# Binder variants against a bacterial histidine phosphatase family protein

The target is a bacterial protein of the histidine phosphatase family, possibly a single domain of it. Its binding site consists mostly of loops and helices, and combines several arginines with histidines, acidic residues and nonpolar surface.

Target sequence: MLELLVMRHAKSDWDAGTDDHERPLAERGVKAARKVGRFLARAEMVPELVICSTAVRARTTIEFAAEAGDWHCPVEHTRAFYGADPAAVLAEIASRPAPPRLMVVGHEPTWSELVSLLVGGGAVRMATAAVACLELPADDWSAIEPGAGQLVWLVTPKLLQAASA

The binder is an 80-residue miniprotein that meets this site with its second and third helices.

Starting sequence: SHHARMEVENMLEELRKLLEKLERKGKKVTQKDREDFYAMAYHTTEKIDDYEEEGKITAKEEANFLHRVFELVRYFAKNV

The predicted pose of the binder on its target:
Amino acid sequence: MLELLVMRHAKSDWDAGTDDHERPLAERGVKAARKVGRFLARAEMVPELVICSTAVRARTTIEFAAEAGDWHCPVEHTRAFYGADPAAVLAEIASRPAPPRLMVVGHEPTWSELVSLLVGGGAVRMATAAVACLELPADDWSAIEPGAGQLVWLVTPKLLQAASA
Amino acid sequence: SHHARMEVENMLEELRKLLEKLERKGKKVTQKDREDFYAMAYHTTEKIDDYEEEGKITAKEEANFLHRVFELVRYFAKNV
Repeated sequence: MLELLVMRHAKSDWDAGTDDHERPLAERGVKAARKVGRFLARAEMVPELVICSTAVRARTTIEFAAEAGDWHCPVEHTRAFYGADPAAVLAEIASRPAPPRLMVVGHEPTWSELVSLLVGGGAVRMATAAVACLELPADDWSAIEPGAGQLVWLVTPKLLQAASA
Repeated sequence: SHHARMEVENMLEELRKLLEKLERKGKKVTQKDREDFYAMAYHTTEKIDDYEEEGKITAKEEANFLHRVFELVRYFAKNV
């Protein structure tokens, strides 16, 4: 049984005047990333490896989350998550060894379609910095089959904020 | 606001136009072309999210707009 944490990058900043790949996080995006990072640490759900889109907003989401949650797992970056459909994302995951709890960080709308594909359909909406946890019935990432997974939980920064009150 | 709704409609139209252009390009579509299409889809999706959070469109309008982005992206992934 493998666990896949599917995370959409945190809220980005449109006023930076950069091209899309280089667009940074907004300040409230940084706060949300930290909140999620601390939550995963407290929940004992820190990934053993992160694979992250090379887009600045994705990389910095994970940098802030890991800092805030005191994560120690390695973080790898791939251009293959940028401008990709769900099949390309799965191929990238399948092409490398990874531990049983893997996080992938990327972009909507591809990330919600990835969740839908893996669990056999349905509509999933992923807010910025949202994390979905999927259980996949496979022994190895190269053997995962679309449609065989289960969505175990999905959290958003807004839900975490409400719960911490 | 009617301005936010019109802005989103314009973005969806531009995304649709880019989809049609790339579909006509056929097998000559490059990885850069795919990145450009997805970057425009990312921009549109994030702007819709922002407008709903700012109260400029309703949650129902947001859901409808996002559905339309998702349909274009799904079509692109299957056919282009």

All structures and outcomes here are computed predictions, and none has been tested in an experiment. Each variant is compared with the working design, the best one so far. Target residues are marked as such; all others belong to the binder.

## 1. Tyr38 to Leu and Ala63 to Trp

Problem: Is the variant with Tyr38 to Leu and Ala63 to Trp worth pursuing for binding?

Solution: No, it is predicted to bind worse and is dropped. On helix 2, Leu38 keeps the tyrosine's contact with target Gly83 but loses target Ala84. On helix 3, the bulky Trp63 lies against target Ala123 and Arg125, while Leu66 loses touch with that arginine. Either mutation could be responsible.

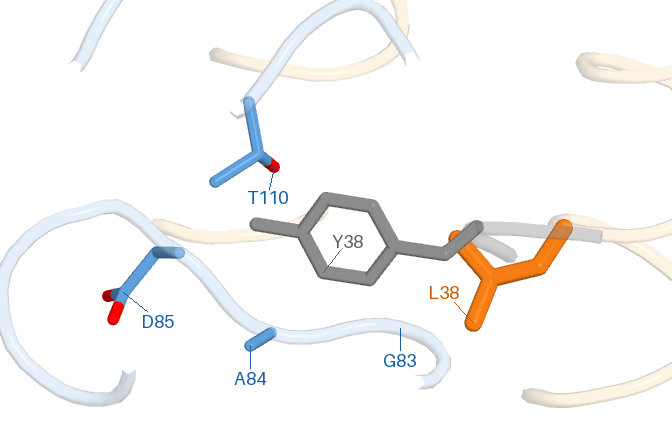
Tyr38 to Leu, with the old side chain gray, the new one orange, and target Gly83, Ala84, Asp85 and Thr110 blue. The close-ups each come from a single predicted structure, whose polar contacts are dashed; only those that persist from model to model count as bonds in the text.

## 2. Arg74 to Met

Problem: Is Arg74 to Met tolerated without loss of affinity?

Solution: No, predicted affinity falls, so Arg74 stays. This helix 3 arginine forms a salt bridge with target Glu113, which the uncharged methionine only grazes. Losing the charge pair probably explains the decline.

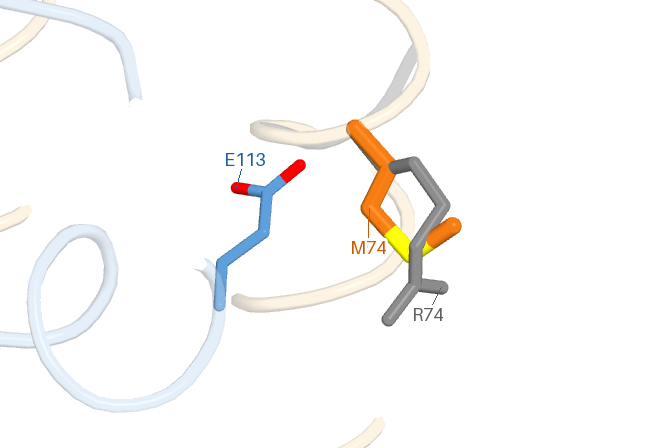
Arg74 to Met beside target Glu113.

## 3. Ala39 to Tyr

Problem: Does Ala39 to Tyr make the binder–target association less stable?

Solution: Yes, the modelled association becomes far less stable, and Ala39 is kept. Both side chains touch target Asp20 from helix 2, but with tyrosine the binder shifts. Glu35 loses target Arg79 and Tyr82, and Tyr38 loses target Gly83. There seems to be too little room for a large ring.

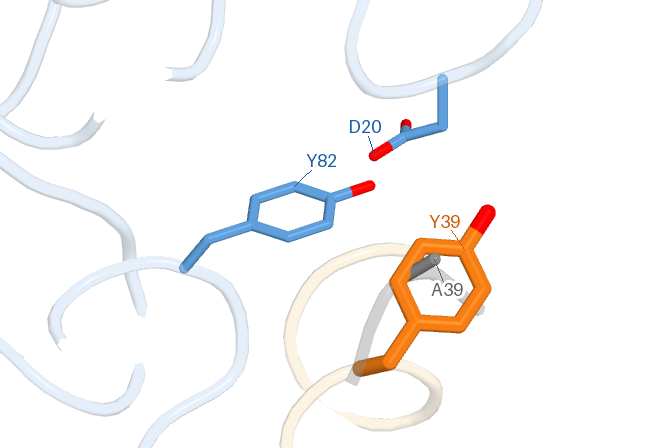
Ala39 to Tyr near target Asp20 and Tyr82.

## 4. Glu35 to Arg

Problem: What is the expected binding outcome of Glu35 to Arg?

Solution: Probably greatly diminished binding, so Glu35 remains. This helix 2 glutamate pairs with target Arg79 and rests against target Tyr82. Arginine forfeits the salt bridge, and its positive charge may repel the former partner. Tyr42 also loses its contact with target Tyr82 and its hydrogen bond to the backbone of target Gly83.

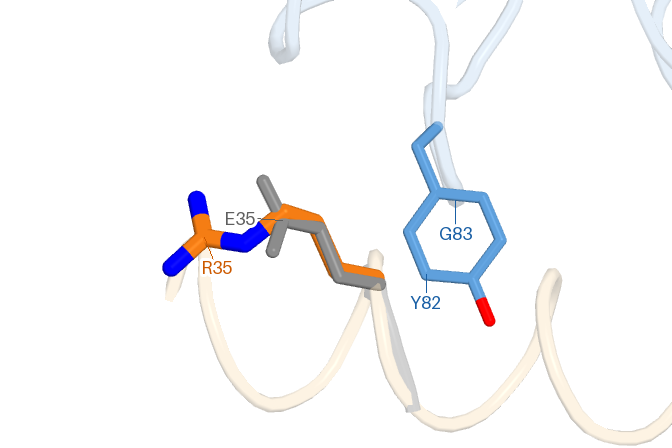
Glu35 to Arg near target Tyr82 and Gly83, with the old binder laid onto the new pose.

## 5. Tyr42 to Glu and His43 to Arg

Problem: Is binding diminished in the variant with Tyr42 to Glu and His43 to Arg?

Solution: Yes, predicted binding is diminished, and this helix 2 pair is set aside. Glu42 trades the tyrosine's contacts with target Tyr82, Gly83, His107 and Glu108 for a hydrogen bond to target His9 and salt bridges with target Arg23 and Arg57. It also approaches the negatively charged target Asp20. Arg43 stays against target Trp14, while Glu46 switches a salt bridge from target Arg57 to target Arg8. The cost cannot be assigned to either mutation alone.

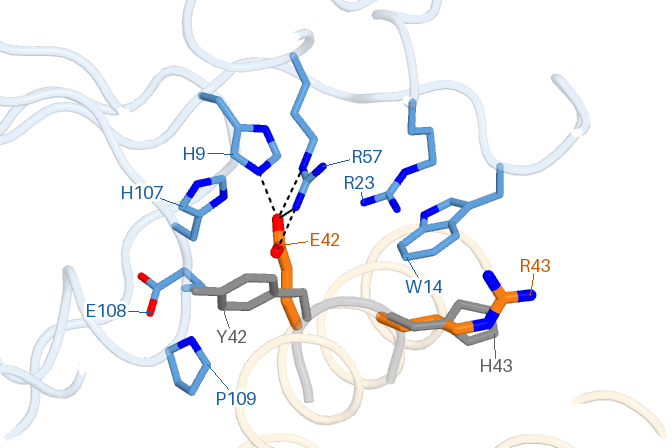
Tyr42 to Glu and His43 to Arg near target His9, Trp14, Arg23 and Arg57.

## 6. Glu46 to Gln

Problem: Is the Glu46 to Gln variant worth pursuing?

Solution: Not for binding, which is predicted to be about the same; Glu46 stays. The neutral amide on helix 2 gives up salt bridges with target Arg23 and Arg57, but hydrogen bonds to target Trp14 and the backbone of target Ser12. The charge appears dispensable here.

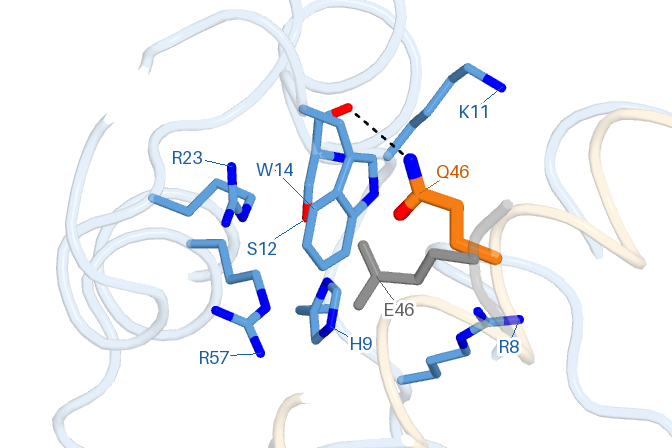
Glu46 to Gln among target Ser12, Trp14, Arg23 and Arg57.

## 7. Glu35 to Asp and Tyr38 to Gln

Problem: Are Glu35 to Asp and Tyr38 to Gln tolerated together without loss of affinity?

Solution: Yes, predicted affinity is essentially unchanged, though neither is adopted. The shorter Asp35 preserves the salt bridge with target Arg79 but no longer reaches target Tyr82. Gln38 picks up that ring and keeps target Gly83. Retaining the negative charge at position 35 may be why the pair is tolerated.

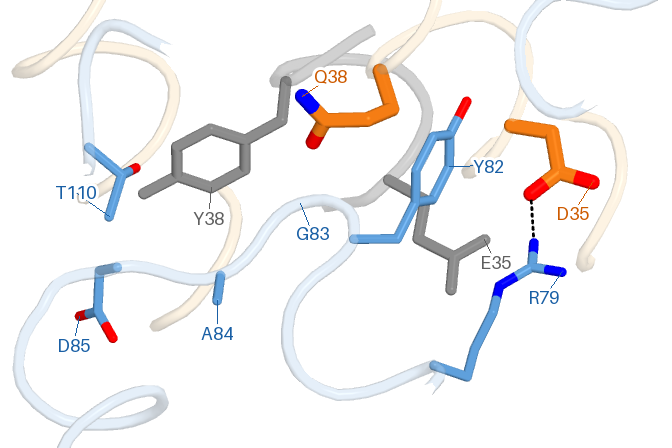
Glu35 to Asp and Tyr38 to Gln near target Arg79, Tyr82 and Gly83.

## 8. Tyr38 to Phe and Leu66 to Phe

Problem: Do Tyr38 to Phe and Leu66 to Phe make the association less stable?

Solution: No, computed stability is about the same, and the working design stands. Phe38 keeps target Gly83 and Ala84 and adds target Asp85, suggesting that the hydroxyl matters little. On helix 3, Phe66 leaves target Arg125 for target Glu108 and Pro109, with no net benefit to the variant.

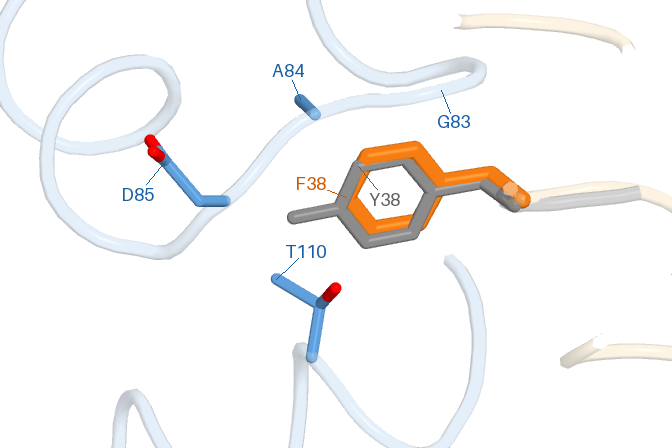
Tyr38 to Phe beside target Gly83, Ala84 and Asp85.

## 9. Glu53 to Ile and Ala77 to Val

Problem: What is the expected binding outcome of Glu53 to Ile with Ala77 to Val?

Solution: Probably diminished binding, so both are discarded. Glu53 on helix 2 forms salt bridges with target Lys11 and Arg28, which nonpolar isoleucine cannot replace. Val77 makes fuller contact with target Asp85 than alanine does. The missing salt bridges are the likelier cause, although the two mutations are not separated.

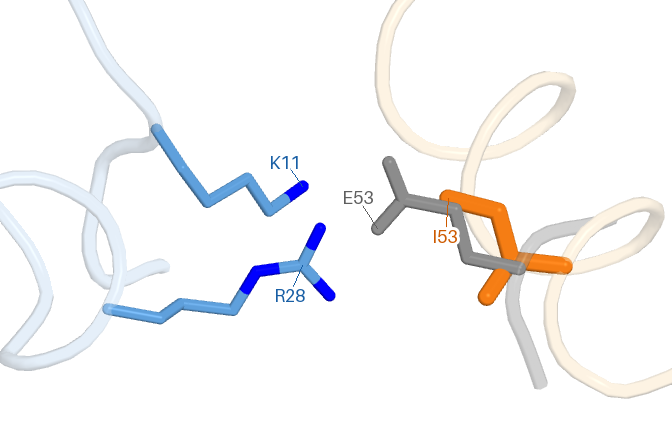
Glu53 to Ile near target Lys11 and Arg28.

## 10. Tyr38 to Thr and Tyr42 to Val

Problem: Is binding diminished in the variant with Tyr38 to Thr and Tyr42 to Val?

Solution: Yes, predicted binding is sharply diminished, and the pair is rejected. The two tyrosines cover target Tyr82, Gly83, Ala84, His107 and Glu108. Their small, beta-branched replacements offer less surface and generally suit helices less well. The variant cannot be placed reliably on the target, so no new contacts are available to check that explanation.

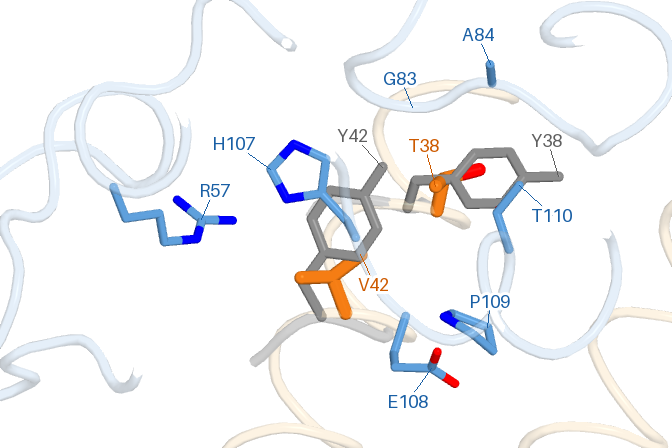
Tyr38 to Thr and Tyr42 to Val with target Gly83, Ala84, His107 and Glu108.

## 11. Asp49 to Glu

Problem: Is the Asp49 to Glu variant worth pursuing for binding?

Solution: Yes, it is predicted to bind better and becomes the working design. Either acid on helix 2 forms a salt bridge with target Arg8, but glutamate's extra methylene may allow better geometry. The contacts alone do not explain the gain, since Glu46 loses its bridge to target Arg57 and Asp50 its hydrogen bond to target Trp14.

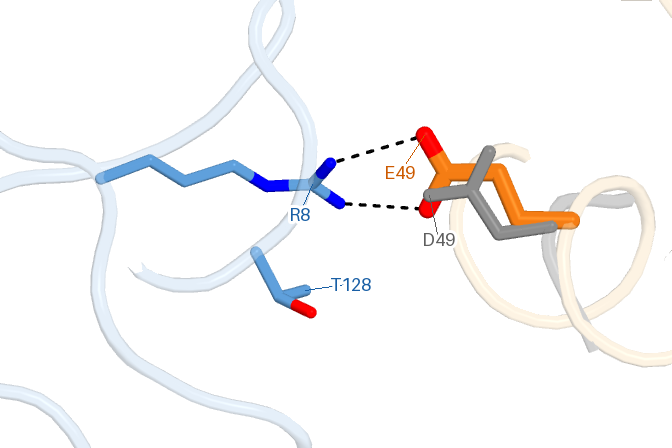
Asp49 to Glu near target Arg8 and Thr128.

## 12. His43 to Lys

Problem: Is His43 to Lys tolerated without loss of affinity?

Solution: Yes, modelled affinity is about the same, and His43 is retained. Lysine still lies against target Trp14 and also reaches target Asp20. Glu46 regains target Arg57 and Asp50 regains target Trp14, which suggests that these two links are not decisive.

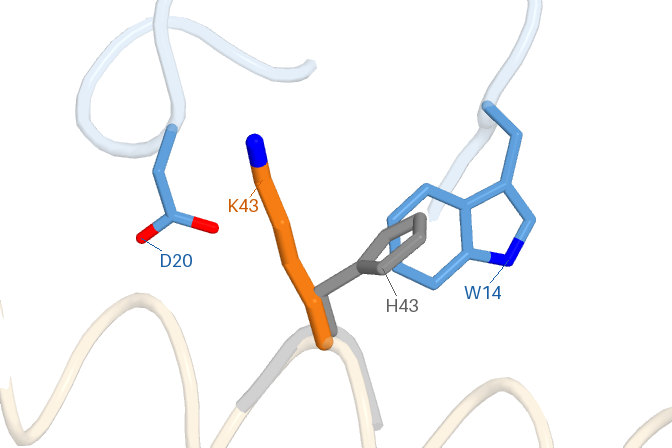
His43 to Lys beside target Trp14 and Asp20.

## 13. Tyr42 to Glu and His67 to Glu

Problem: Do Tyr42 to Glu and His67 to Glu make the association less stable?

Solution: No, the predicted association becomes more stable, and both enter the working design. Glu42 gives up much of the ring's packing but hydrogen bonds to target His9 and His107 and pairs with target Arg57, perhaps outweighing the nearby negative charge of target Asp20. Position 67, on helix 3, has no persistent target contact before or after, though its new charge might complement the basic site from a distance.

Glu42 also appears in variant 5, where predicted binding falls. That variant has Arg43 and lacks Glu49 and Glu67, so the accompanying residues seem to matter.

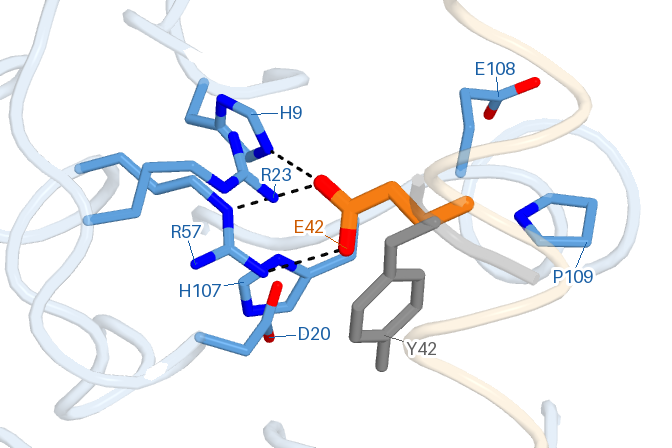
Tyr42 to Glu among target His9, Asp20, Arg23, Arg57 and His107.

## 14. Glu62 to Asp and Leu66 to Val

Problem: What is the expected binding outcome of Glu62 to Asp with Leu66 to Val?

Solution: Probably unchanged binding, and neither is carried forward. Both helix 3 side chains shorten yet still meet target Arg125, Asp62 through a salt bridge and Val66 through packing. Glu49 and Phe70 also reach that arginine, possibly offsetting Phe70's loss of target Ser112 and Glu113.

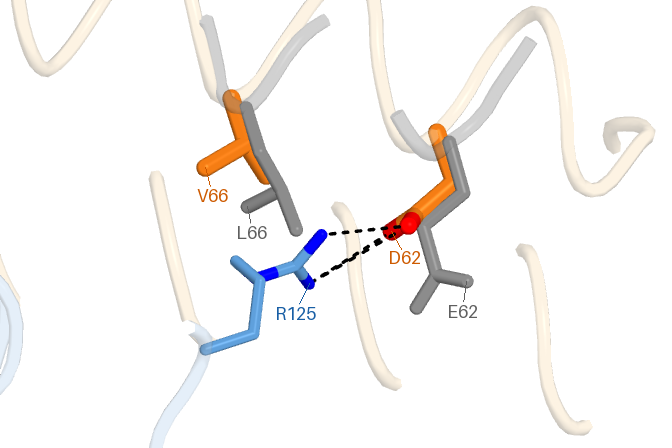
Glu62 to Asp and Leu66 to Val beside target Arg125.

## 15. Glu35 to Trp and Phe70 to Asp

Problem: Is binding diminished in the variant with Glu35 to Trp and Phe70 to Asp?

Solution: Yes, computed binding is greatly diminished, so both are dropped. Trp35 touches target Arg79 and Gly83 but cannot form a salt bridge. On helix 3, Asp70 pairs with target Arg125, giving up the phenyl ring's contacts with target Pro109, Ser112 and Glu113, while Glu62 loses its bridge to that arginine. Both mutations plausibly contribute.

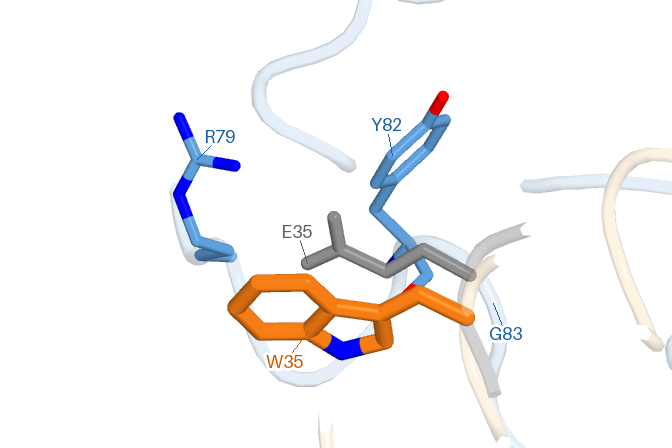
Glu35 to Trp near target Arg79, Tyr82 and Gly83.

## 16. Thr45 to Ile and Val73 to Ala

Problem: Is the variant with Thr45 to Ile and Val73 to Ala worth pursuing for binding?

Solution: Yes, it is predicted to bind better, and both join the working design. Thr45 on helix 2 only brushes the site, whereas Ile45 settles against target Glu108 and Pro109. Ala73 on helix 3 keeps valine's contact with that proline, and Tyr38 now reaches it too. Better nonpolar packing around the proline is a likely reason, but the credit belongs to the pair.

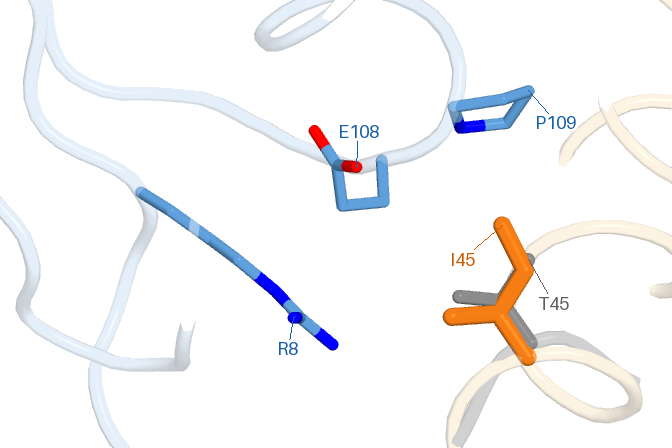
Thr45 to Ile near target Arg8, Glu108 and Pro109.

## 17. Glu46 to Val and Ala77 to Asn

Problem: Are Glu46 to Val and Ala77 to Asn tolerated without loss of affinity?

Solution: Yes, predicted affinity holds about level, and the working design is unchanged. Val46 loses a salt bridge with target Arg8 and hydrogen bonds to target Ser12 and Trp14, but still rests on the tryptophan. Asn77, like alanine, touches target Asp85. As with Gln46, the charge seems optional.

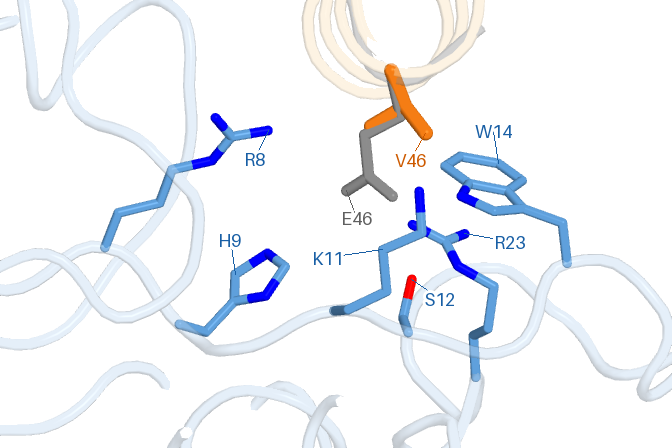
Glu46 to Val among target Arg8, Ser12 and Trp14.

## 18. Gln31 to Glu

Problem: Does Gln31 to Glu make the association less stable?

Solution: No, modelled stability is about the same, and Gln31 stays. This helix 2 glutamine only skims target Tyr82 and Gly83, and glutamate makes no lasting contact. The position is probably too peripheral for the change to matter.

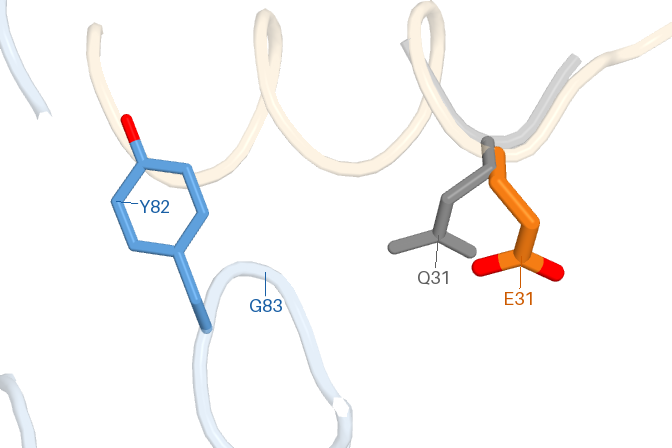
Gln31 to Glu near target Tyr82 and Gly83.

## What the target wants from a binder

The best design overall carries Tyr42 to Glu, Thr45 to Ile, Asp49 to Glu, His67 to Glu and Val73 to Ala. It is predicted to bind far better than the start, with a confidently modelled interface.

Final sequence: SHHARMEVENMLEELRKLLEKLERKGKKVTQKDREDFYAMAEHTIEKIEDYEEEGKITAKEEANFLERVFELARYFAKNV

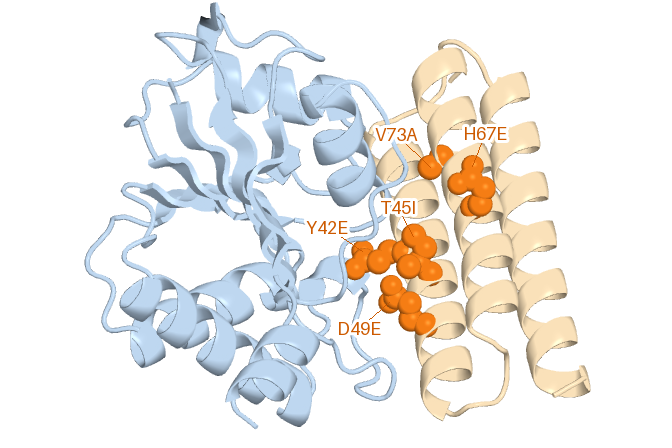
The final complex, with the target pale blue, the binder pale orange and side chains that differ from the start as orange spheres.

The predictions favor an acidic helix 2 facing the target's basic residues: an acid at position 35 for target Arg79, glutamate over aspartate at 49 for target Arg8, and Glu53 for target Arg28. Glu42 fits among target His9, Arg23, Arg57 and His107, though it is favored only in the design that also has His43, Glu49 and Glu67. On helix 3, Arg74 supplies a positive partner for target Glu113, and either acid at 62 can pair with target Arg125.

They also favor nonpolar packing around target Pro109, supplied by Ile45, Phe70, Ala41, Ala73 and Tyr38. Positions 31 and 46 appear more forgiving, as does 66 in the pairs tried, and 43 accepts lysine.

The changes to avoid are a bulky ring at 39, a reversed charge at 35 and loss of the salt bridge at 74. Paired mutations also argue, less directly, against removing the acid at 53, replacing the ring at 70 with an acid, or putting small branched residues at both 38 and 42.